# Shaping a nanobody against a DUF1801 protein

A proline, unusual within a helix, interrupts an alanine-rich stretch of the target, a DUF1801 domain-containing protein from the Terrabacteria group. Its ring and the nearby methyl groups offered a low, nonpolar surface to a nanobody (VHH).

Target sequence: MAGGKPAVTPEHILTGHTPEIVDLANQLRGLVRAAAAELAETAYPVWHAIGYRHPAAGYVCGIFPYADHLKVYFEHGRFLPDPAGVLEGDGQQTRYVRIQDEDELAAKAPALADLVTAGIGFKN

Starting nanobody: QVQLVESGGGLVQAGGSLRLSCAASGFTFNSYSVWWYRQAPGKEREWVAAITMSSGISWYADSVKGRFTISRDNAKNTVYLQMNSLKPEDTAVYYCNVVRLVSRRRIASYWGQGTQVTVSA

Co-folded model of the target and the binder:
């Protein structure tokens, strides 16, 4: 639902990051949307993140850029199958996948796609 | 002992099309992702497109979206890059890179020798 003030964009979240981080973030944005076309992409400036919501399942995951890496957080990551062992963290239910460079993104891409799908399916 | 061979490059006029292939031998592709990069003389290598072999999910650099399409043929262990509406700026050597996790902290990454694409004005 459109409000009266301009929305912050994913490009705004990425402002000030290195070209390398911006490139990785944009690759991750492409991957997430390719894995599930129904996800709505929204900038979350308070979290400094680009988040993804499914119309039925709600909030699924988000891309968090940092100075020299990114994390992809999964809202219910503790409960998702992770046969490749890519999830990290010790939060109550969230887990993340760390991405530091192109090789790491390339290696983890199949697992990331599977986690997006599983995260959508989890909500029931 | 993965062997990767890129093919399909050549000389083409602006607006034309080429189809590149990246064929692997030595094992099954199903846990890999396949990445196309390009490098023009005097420039840094840049990412073009990628596909996961297991699910066929593909995504693209902004500079090629709508013009390039990546696809797979798992029976032939081959990935294709269909390049349409070519521009002189697409002139480069195109490389495929095949990547998977070997373990939680180890990555296998293999590169082909490259195939030249030249787009004349």
């Amino acid at each position: 639902m459109a409000g009266g003030k301009p929305a912050v964009t994913p490009e705004h979240i990425l402002t000030g990051h290195t070209p390398e981080i911006v490139d990785l973030a944009n690759q991750l944005r492409g991957l997430v949307r390719a894995a599930a076309a129904e996800l709505a992409e929204t900038a979350y400036p308070v979290w400094h993140a680009i988040g993804y919501r499914h119309p039925a399942a709600g909030y699924v995951c988000g891309i968090f850029p940092y100075a020299d890496h990114l994390k992809v957080y999964f809202e219910h990551g503790r409960f998702l199958p992770d046969p490749a062992g890519v999830l990290e963290g010790d939060g109550q239910q969230t887990r993340y996948v760390r991405i530091q460079d192109e090789d790491e993104l390339a290696a983890k891409a199949p697992a990331l796609a599977d986690l997006v799908t599983a995260g959508i399916g989890f909500k029931n | 002992q993965v062997q990767l061979v890129e093919s399909g490059g050549g000389l083409v006029q602006a607006g034309g099309s080429l189809r590149l292939s990246c064929a692997a031998s030595g094992f099954t592709f199903n846990s890999y992702s396949v990445w196309w990069y390009r490098q023009a003389p005097g420039k840094e290598r840049e990412w073009v497109a990628a596909i996961t072999m297991s699910s066929g999910i593909s995504w693209y650099a902004d500079s090629v979206k709508g013009r390039f399409t990546i696809s797979r043929d798992n029976a032939k262990n081959t990935v294709y890059l269909q390049m349409n509406s070519l521009k002189p700026e697409d002139t480069a050597v195109y490389y495929c890179n095949v990547v998977r996790l070997v373990s939680r902290r180890r990555i296998a990454s293999y590169w082909g020798q490259g195939t030249q694409v030249t787009v004349s004005a």

All structures and binding outcomes here were computed, and no affinity was measured. Residues are numbered sequentially along each chain, not by an antibody scheme. Each trial changed the current lead, initially the starting nanobody, and its changes were carried forward only if predicted binding improved.

## Trial 1: S33T and I107F

Together, S33T in CDR1 and I107F in CDR3 were predicted to diminish binding sharply. The binder's Ser33 had hydrogen-bonded to the backbone of target Ala106 and rested on Pro110, while its Ile107 lay against target Ala107. The variant could not be placed reliably. A phenyl ring may have been too bulky, but neither change was tested alone.

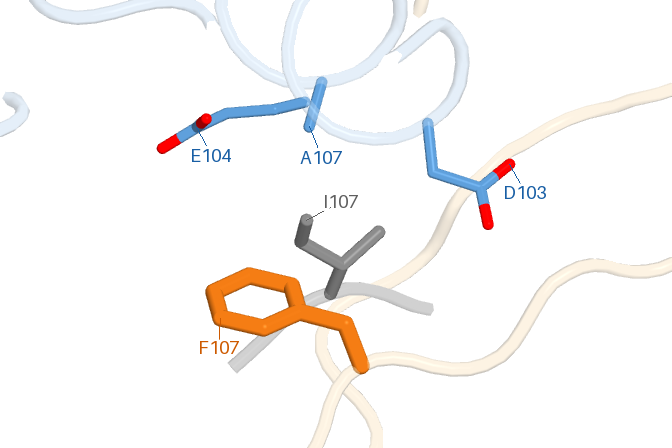
I107F (old side chain gray, new orange) is laid onto the earlier pose beside target Asp103, Glu104 and Ala107 (blue). Throughout, dashed lines are the polar contacts of just the one model drawn; the text counts only contacts that most of the models share.

## Trial 2: S31L, W35F and L101T

With S31L, W35F and L101T, computed binding went down steeply. In the binder, Ser31 had only grazed target Pro110, but Trp35 had covered target Leu105 and Ala106, and Leu101 had met target Ala107 and Lys108. No dependable pose emerged. Shrinking those two hydrophobic side chains plausibly left the helix poorly covered.

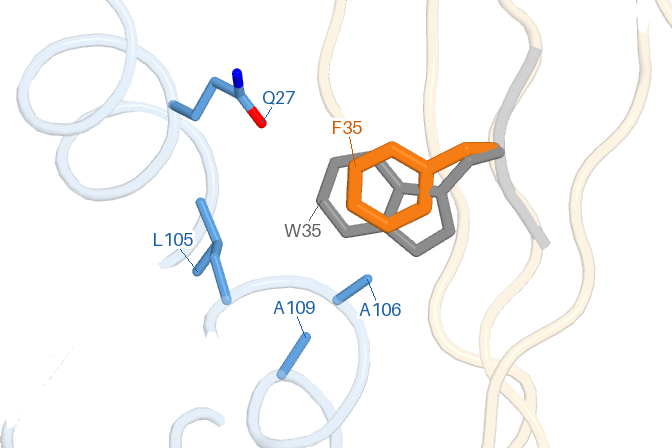
W35F is overlaid on the earlier pose with target Gln27, Leu105, Ala106 and Ala109.

## Trial 3: S33H and I107L

S33H with I107L made a far poorer predicted binder, whose position on the target was uncertain. Histidine may not have fitted where the binder's small serine reached the backbone of target Ala106. Leucine also altered the branching next to target Ala107, so the cause remained unresolved.

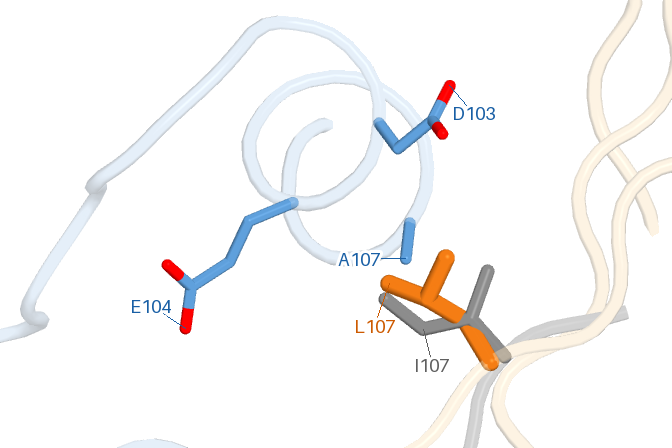
I107L is shown near target Asp103, Glu104 and Ala107.

## Trial 4: I57V and S58A

The CDR2 changes I57V and S58A left computed binding essentially unchanged. The binder's Val57 kept isoleucine's contacts with target Ala34 and Ala35 and also reached Ala113. Its Ala58, like the serine, only brushed target Ala34. This patch apparently accepted either branched side chain, and the starting nanobody remained the current lead.

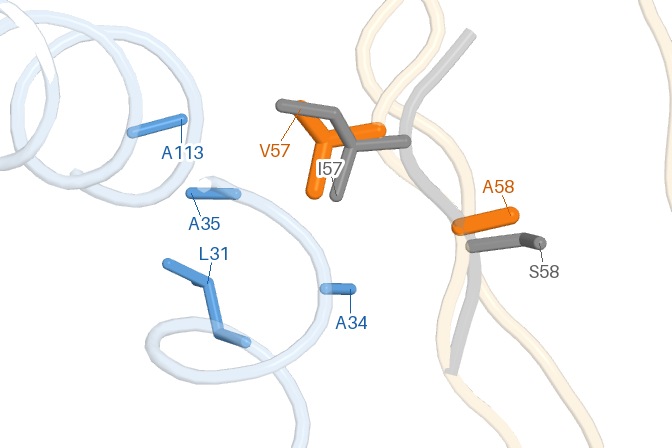
I57V and S58A appear with target Leu31, Ala34, Ala35 and Ala113.

## Trial 5: W59Y and I107M

Combining W59Y and I107M was predicted to diminish binding greatly. The binder's Trp59, in CDR2, had spanned target Gly30, Leu31 and Ala109, and the variant found no convincing pose. Glycine leaves room for a broad, flat ring, which tyrosine may have filled less well, although the flexible methionine could also have contributed.

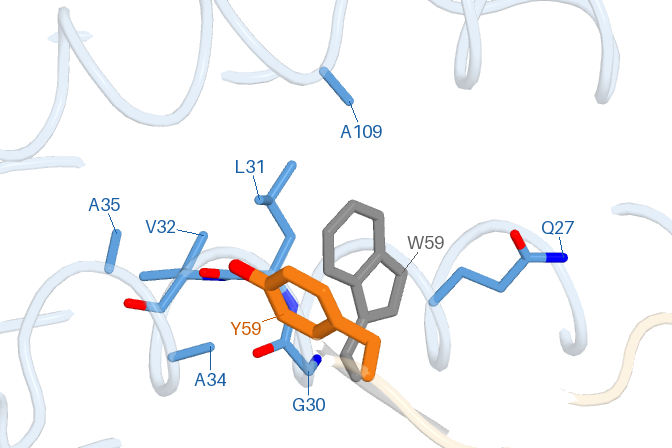
W59Y is superimposed on the earlier pose near target Gly30, Leu31 and Ala109.

## Trial 6: T52L, L101S and S109T

Computed binding went down heavily with T52L, L101S and S109T. The binder's Leu52 added target Ala109 to threonine's contact with Pro110, but its Ser101 lost target Lys108 and scarcely reached Ala107. Binder position 109 had no lasting contact either way. The pose shifted, separating binder Ser33 from target Pro110 and binder Trp59 from target Ala109. One side chain's gain thus came with losses around it.

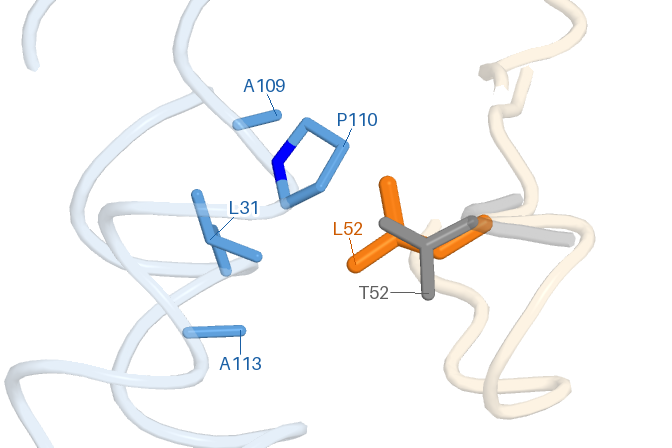
T52L is shown among target Leu31, Ala109, Pro110 and Ala113.

## Trial 7: S33T, S54T and I107S

S33T, S54T and I107S produced a better predicted binder, which became the current lead. The binder's Thr33 nestled against target Ala109 and Pro110, though this model lacked serine's hydrogen bond to Ala106. Its Thr54 made no lasting contact, and its Ser107 only skimmed target Asp103 and Ala107. Elsewhere, binder Arg104 gained contact with target Glu88 and a backbone hydrogen bond to target Lys108.

A smaller residue at binder position 107 may have let CDR3 settle. Since S33T also appeared in trial 1, its companions evidently mattered.

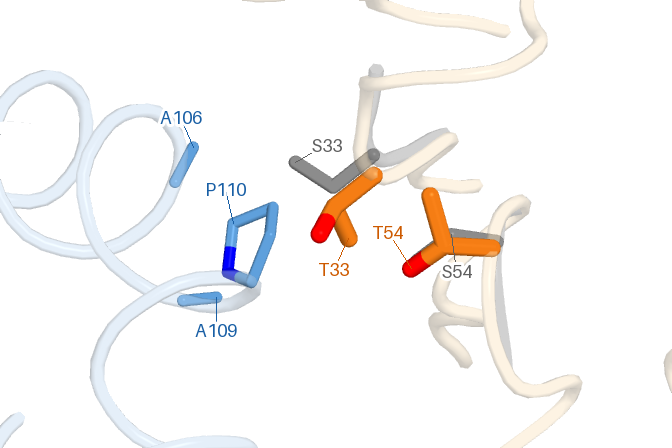
S33T and S54T are shown with target Ala106, Ala109 and Pro110.

## Trial 8: S31T, L101F and S109G

The set S31T, L101F and S109G was predicted to diminish binding severely, and it yielded no trustworthy pose. The binder's Ser31 and Ser109 had only grazed target Pro110 and Asp103, respectively. Its Leu101 had fitted against target Ala107 and Lys108, making the rigid phenylalanine a likely suspect, though glycine could also have loosened CDR3.

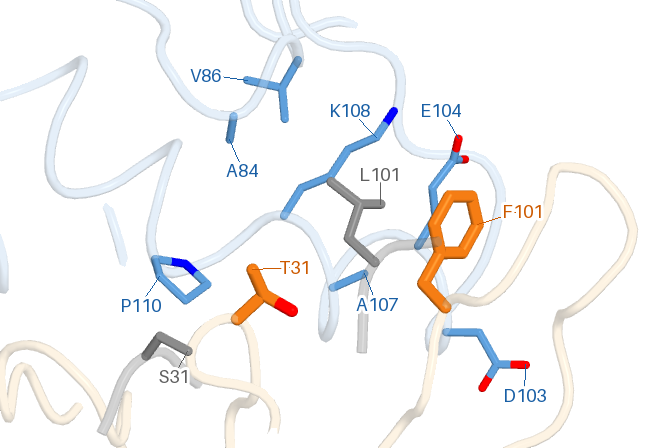
L101F and S31T appear with target residues including Ala107, Lys108 and Pro110.

## Trial 9: L101F and R105Q

Pairing L101F with R105Q gave a much poorer predicted binder that could not be positioned reliably. The binder's Arg105, in CDR3, had formed a salt bridge with target Glu88 despite lying near the positive target Arg98. Neutral glutamine could not supply that attraction, but the recurring phenylalanine might equally have explained the result.

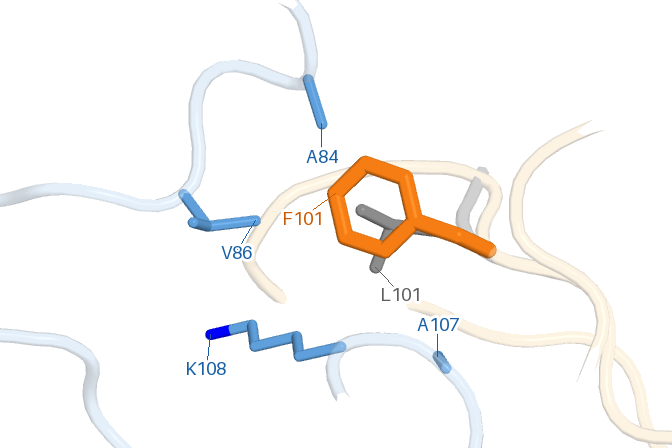
L101F is shown beside target Ala84, Val86, Ala107 and Lys108.

## Trial 10: S58A and S109R

With S58A and S109R, computed binding went up, and the variant became the current lead. In CDR3, the binder's Arg109 formed a salt bridge with target Asp103, which serine had hardly reached. Binder Tyr37 also gained contact with target Glu102, and binder Ile57 with target Ala113. The new Ala58 still only brushed target Ala34, so the long, positive arginine was the likelier contributor.

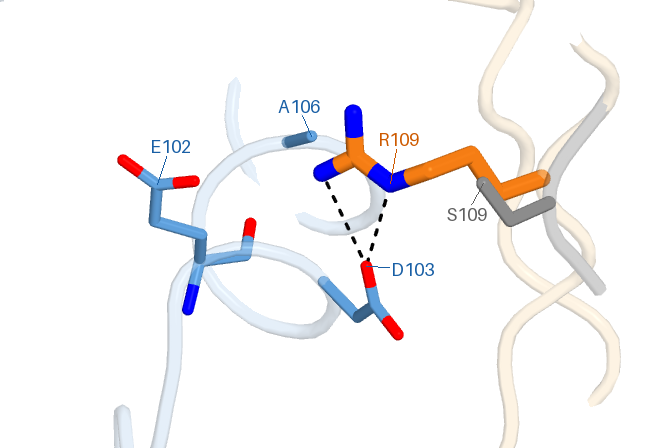
S109R is shown with target Glu102, Asp103 and Ala106.

## Trial 11: Y32D, I57V and S103D

Y32D, I57V and S103D were together predicted to diminish binding markedly. The binder's Val57 preserved isoleucine's contacts, its position 32 still grazed target Pro110, and its position 103 stayed unengaged. Yet binder Leu101 lost target Lys108, and binder Arg104 lost target Gly85 and Glu88. Valine had been tolerated in trial 4, suggesting that the aspartates unsettled the loops or suited this acid-rich target poorly.

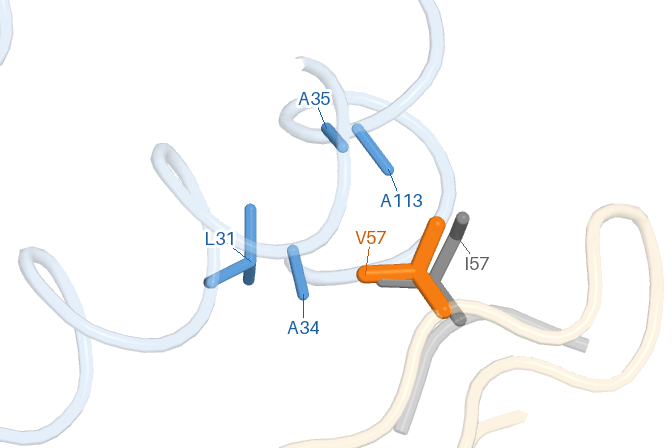
I57V appears beside target Leu31, Ala34, Ala35 and Ala113.

## Trial 12: R100Y, L101Y and R109K

A far poorer predicted binder resulted from R100Y, L101Y and R109K, with no credible pose. The binder's Arg100 had lightly touched target Ala107, its Leu101 had lain against target Ala107 and Lys108, and its Arg109 had paired with target Asp103. Lysine conserved that last charge, whereas adjacent aromatic rings may have crowded CDR3.

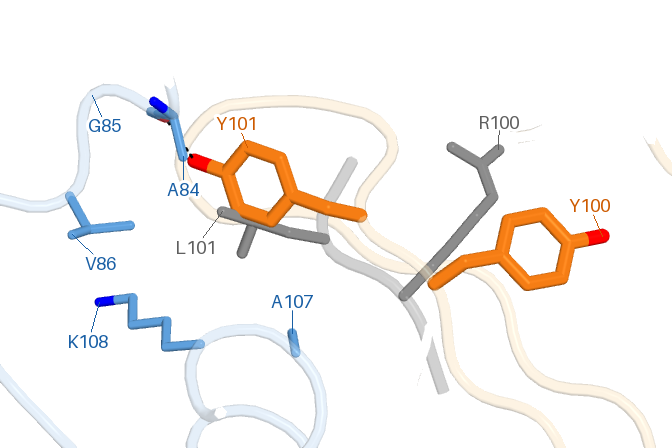
L101Y and R100Y are shown near target Val86, Ala107 and Lys108.

## Trial 13: T33A, L101I and R104K

After T33A, L101I and R104K, computed binding went down substantially. The binder's Ala33 touched target Pro110 but lacked the hydroxyl with which Thr33, in the current lead, bonded to the backbone of target Ala106. Its Ile101 kept target Ala107 but lost Lys108. Its Lys104 merely brushed target Gly85, giving up arginine's hydrogen bond there and its contacts with Glu88 and Lys108.

Binder Trp35, Trp47 and Thr52 lost contacts too. Even conservative changes altered shape and hydrogen bonding.

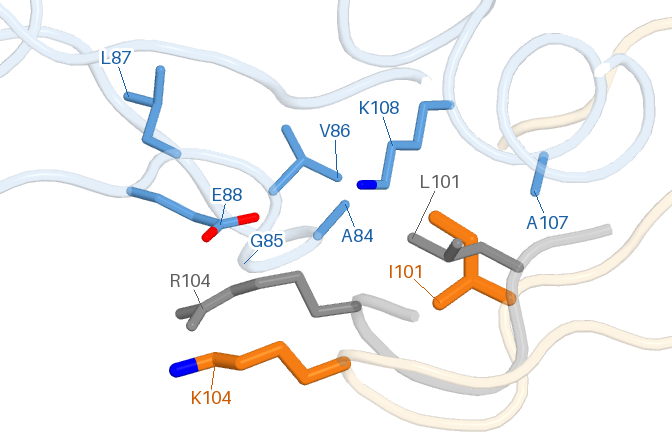
R104K and L101I appear with target residues including Gly85, Glu88, Ala107 and Lys108.

## Trial 14: S55R and L101V

S55R with L101V was predicted to diminish binding considerably. Where serine had grazed target Asp114, the binder's Arg55 formed a salt bridge, plus hydrogen bonds to target Thr117 and the Ala113 backbone. However, binder Val101 missed target Lys108, and binder Thr33, Thr52 and Ile57 lost their links to target Ala106, Ala109 and Ala113, respectively. New polar bonds at the edge apparently could not offset a loosened center.

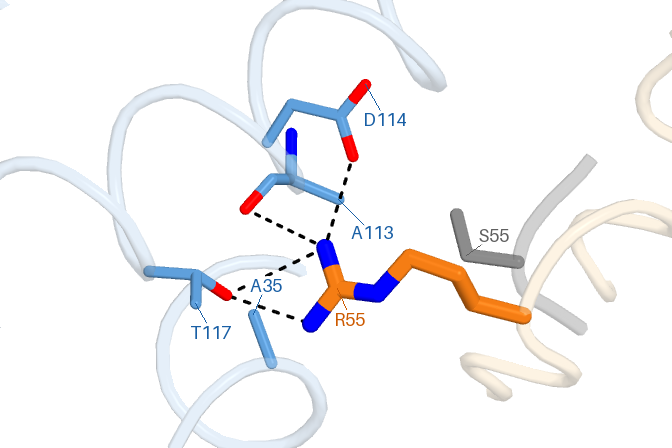
S55R is shown with target Ala35, Ala113, Asp114 and Thr117.

## Trial 15: S31N and Y32R

The CDR1 pair S31N and Y32R made a much poorer predicted binder. Both positions only skimmed target Pro110 before and after. Binder Thr33 gained contact with that proline, while binder Thr52 lost target Ala109 and binder Trp59 lost target Gln27. These modest shifts did not readily explain so large a drop.

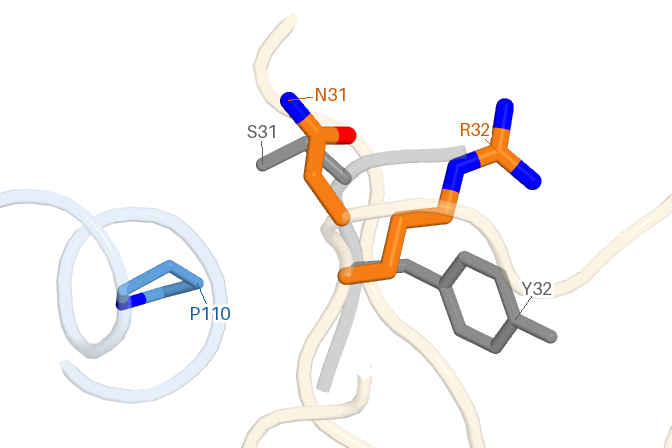
S31N and Y32R are shown next to target Pro110.

## Trial 16: T52Y and R109K

Computed binding went down sharply with T52Y and R109K. The binder's Lys109 retained the salt bridge to target Asp103, but its Tyr52 kept only Pro110 and lost target Ala109. Binder Thr33 lost its hydrogen bond to target Ala106, and binder Tyr37 parted from target Glu102. The large ring may have propped the surfaces apart, although a cost from lysine could not be excluded.

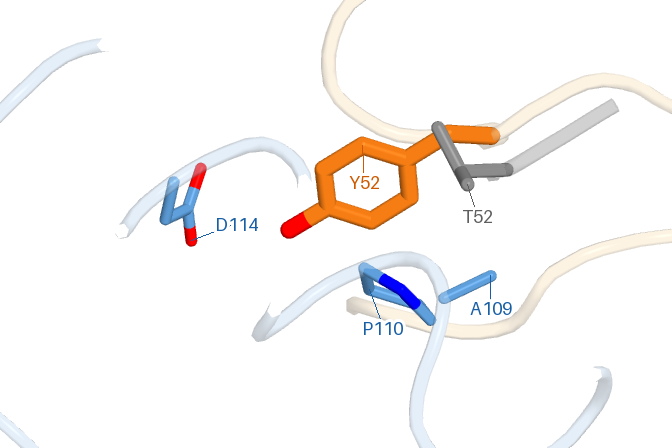
T52Y appears with target Ala109, Pro110 and Asp114.

## Trial 17: I57F, V99L and R105N

I57F, V99L and R105N gave a far poorer predicted binder with no reliable pose. The binder's Ile57 had fitted target Ala34, Ala35 and Ala113, and its Val99 had fitted target Ala106 and Ala107, so larger replacements may have overfilled both places. Asparagine also removed the charge through which binder Arg105 had paired with target Glu88 and Glu104.

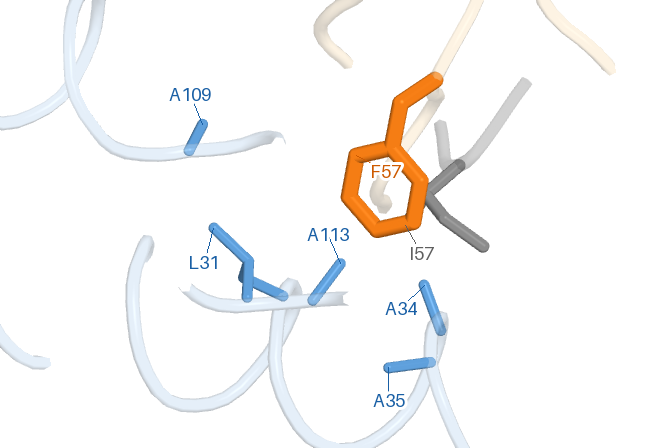
I57F is shown among target Leu31, Ala34, Ala35, Ala109 and Ala113.

## The resulting nanobody

The best design came from trial 10 and carried S33T, S54T, S58A, I107S and S109R. It was a far better predicted binder than the start, with a confidently modelled interface.

Final sequence: QVQLVESGGGLVQAGGSLRLSCAASGFTFNSYTVWWYRQAPGKEREWVAAITMTSGIAWYADSVKGRFTISRDNAKNTVYLQMNSLKPEDTAVYYCNVVRLVSRRRSARYWGQGTQVTVSA

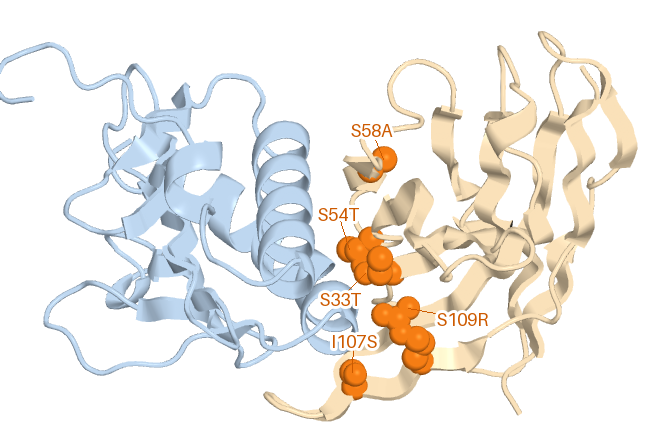
The whole complex shows the target in pale blue and the binder in pale orange, with side chains that differ from the start as orange spheres.

## What this target wants from a binder

The predictions favored a close nonpolar fit over the target's alanine-rich helices. Binder Trp35 and Trp59 supplied broad rings, while Ile57 (or valine), Val99 and Leu101 supplied aliphatic surfaces. Compact threonines at binder positions 33 and 52 suited target Ala106 to Pro110, with the Thr33 hydroxyl reaching the backbone. A small serine was favored at binder position 107.

Around this center, the models favored polar partners for the target's acids. Binder Arg109 paired with target Asp103, and binder Arg105 with target Glu88 and Glu104. Binder Arg104 held the target loop at Gly85 and Glu88. In the framework, Tyr37 and Trp47 hydrogen-bonded to target Glu102 and Asp23, respectively.

The predictions disfavored variants that put bulk at binder positions 33, 52, 57, 99 or 107, shrank Trp35 or Trp59, added aspartates, or replaced the interface arginines. Every variant lacking Leu101 was a far poorer predicted binder. Because changes always came in groups, these preferences remain inferences, but they point toward preserving the central fit while adding charge pairs at its rim.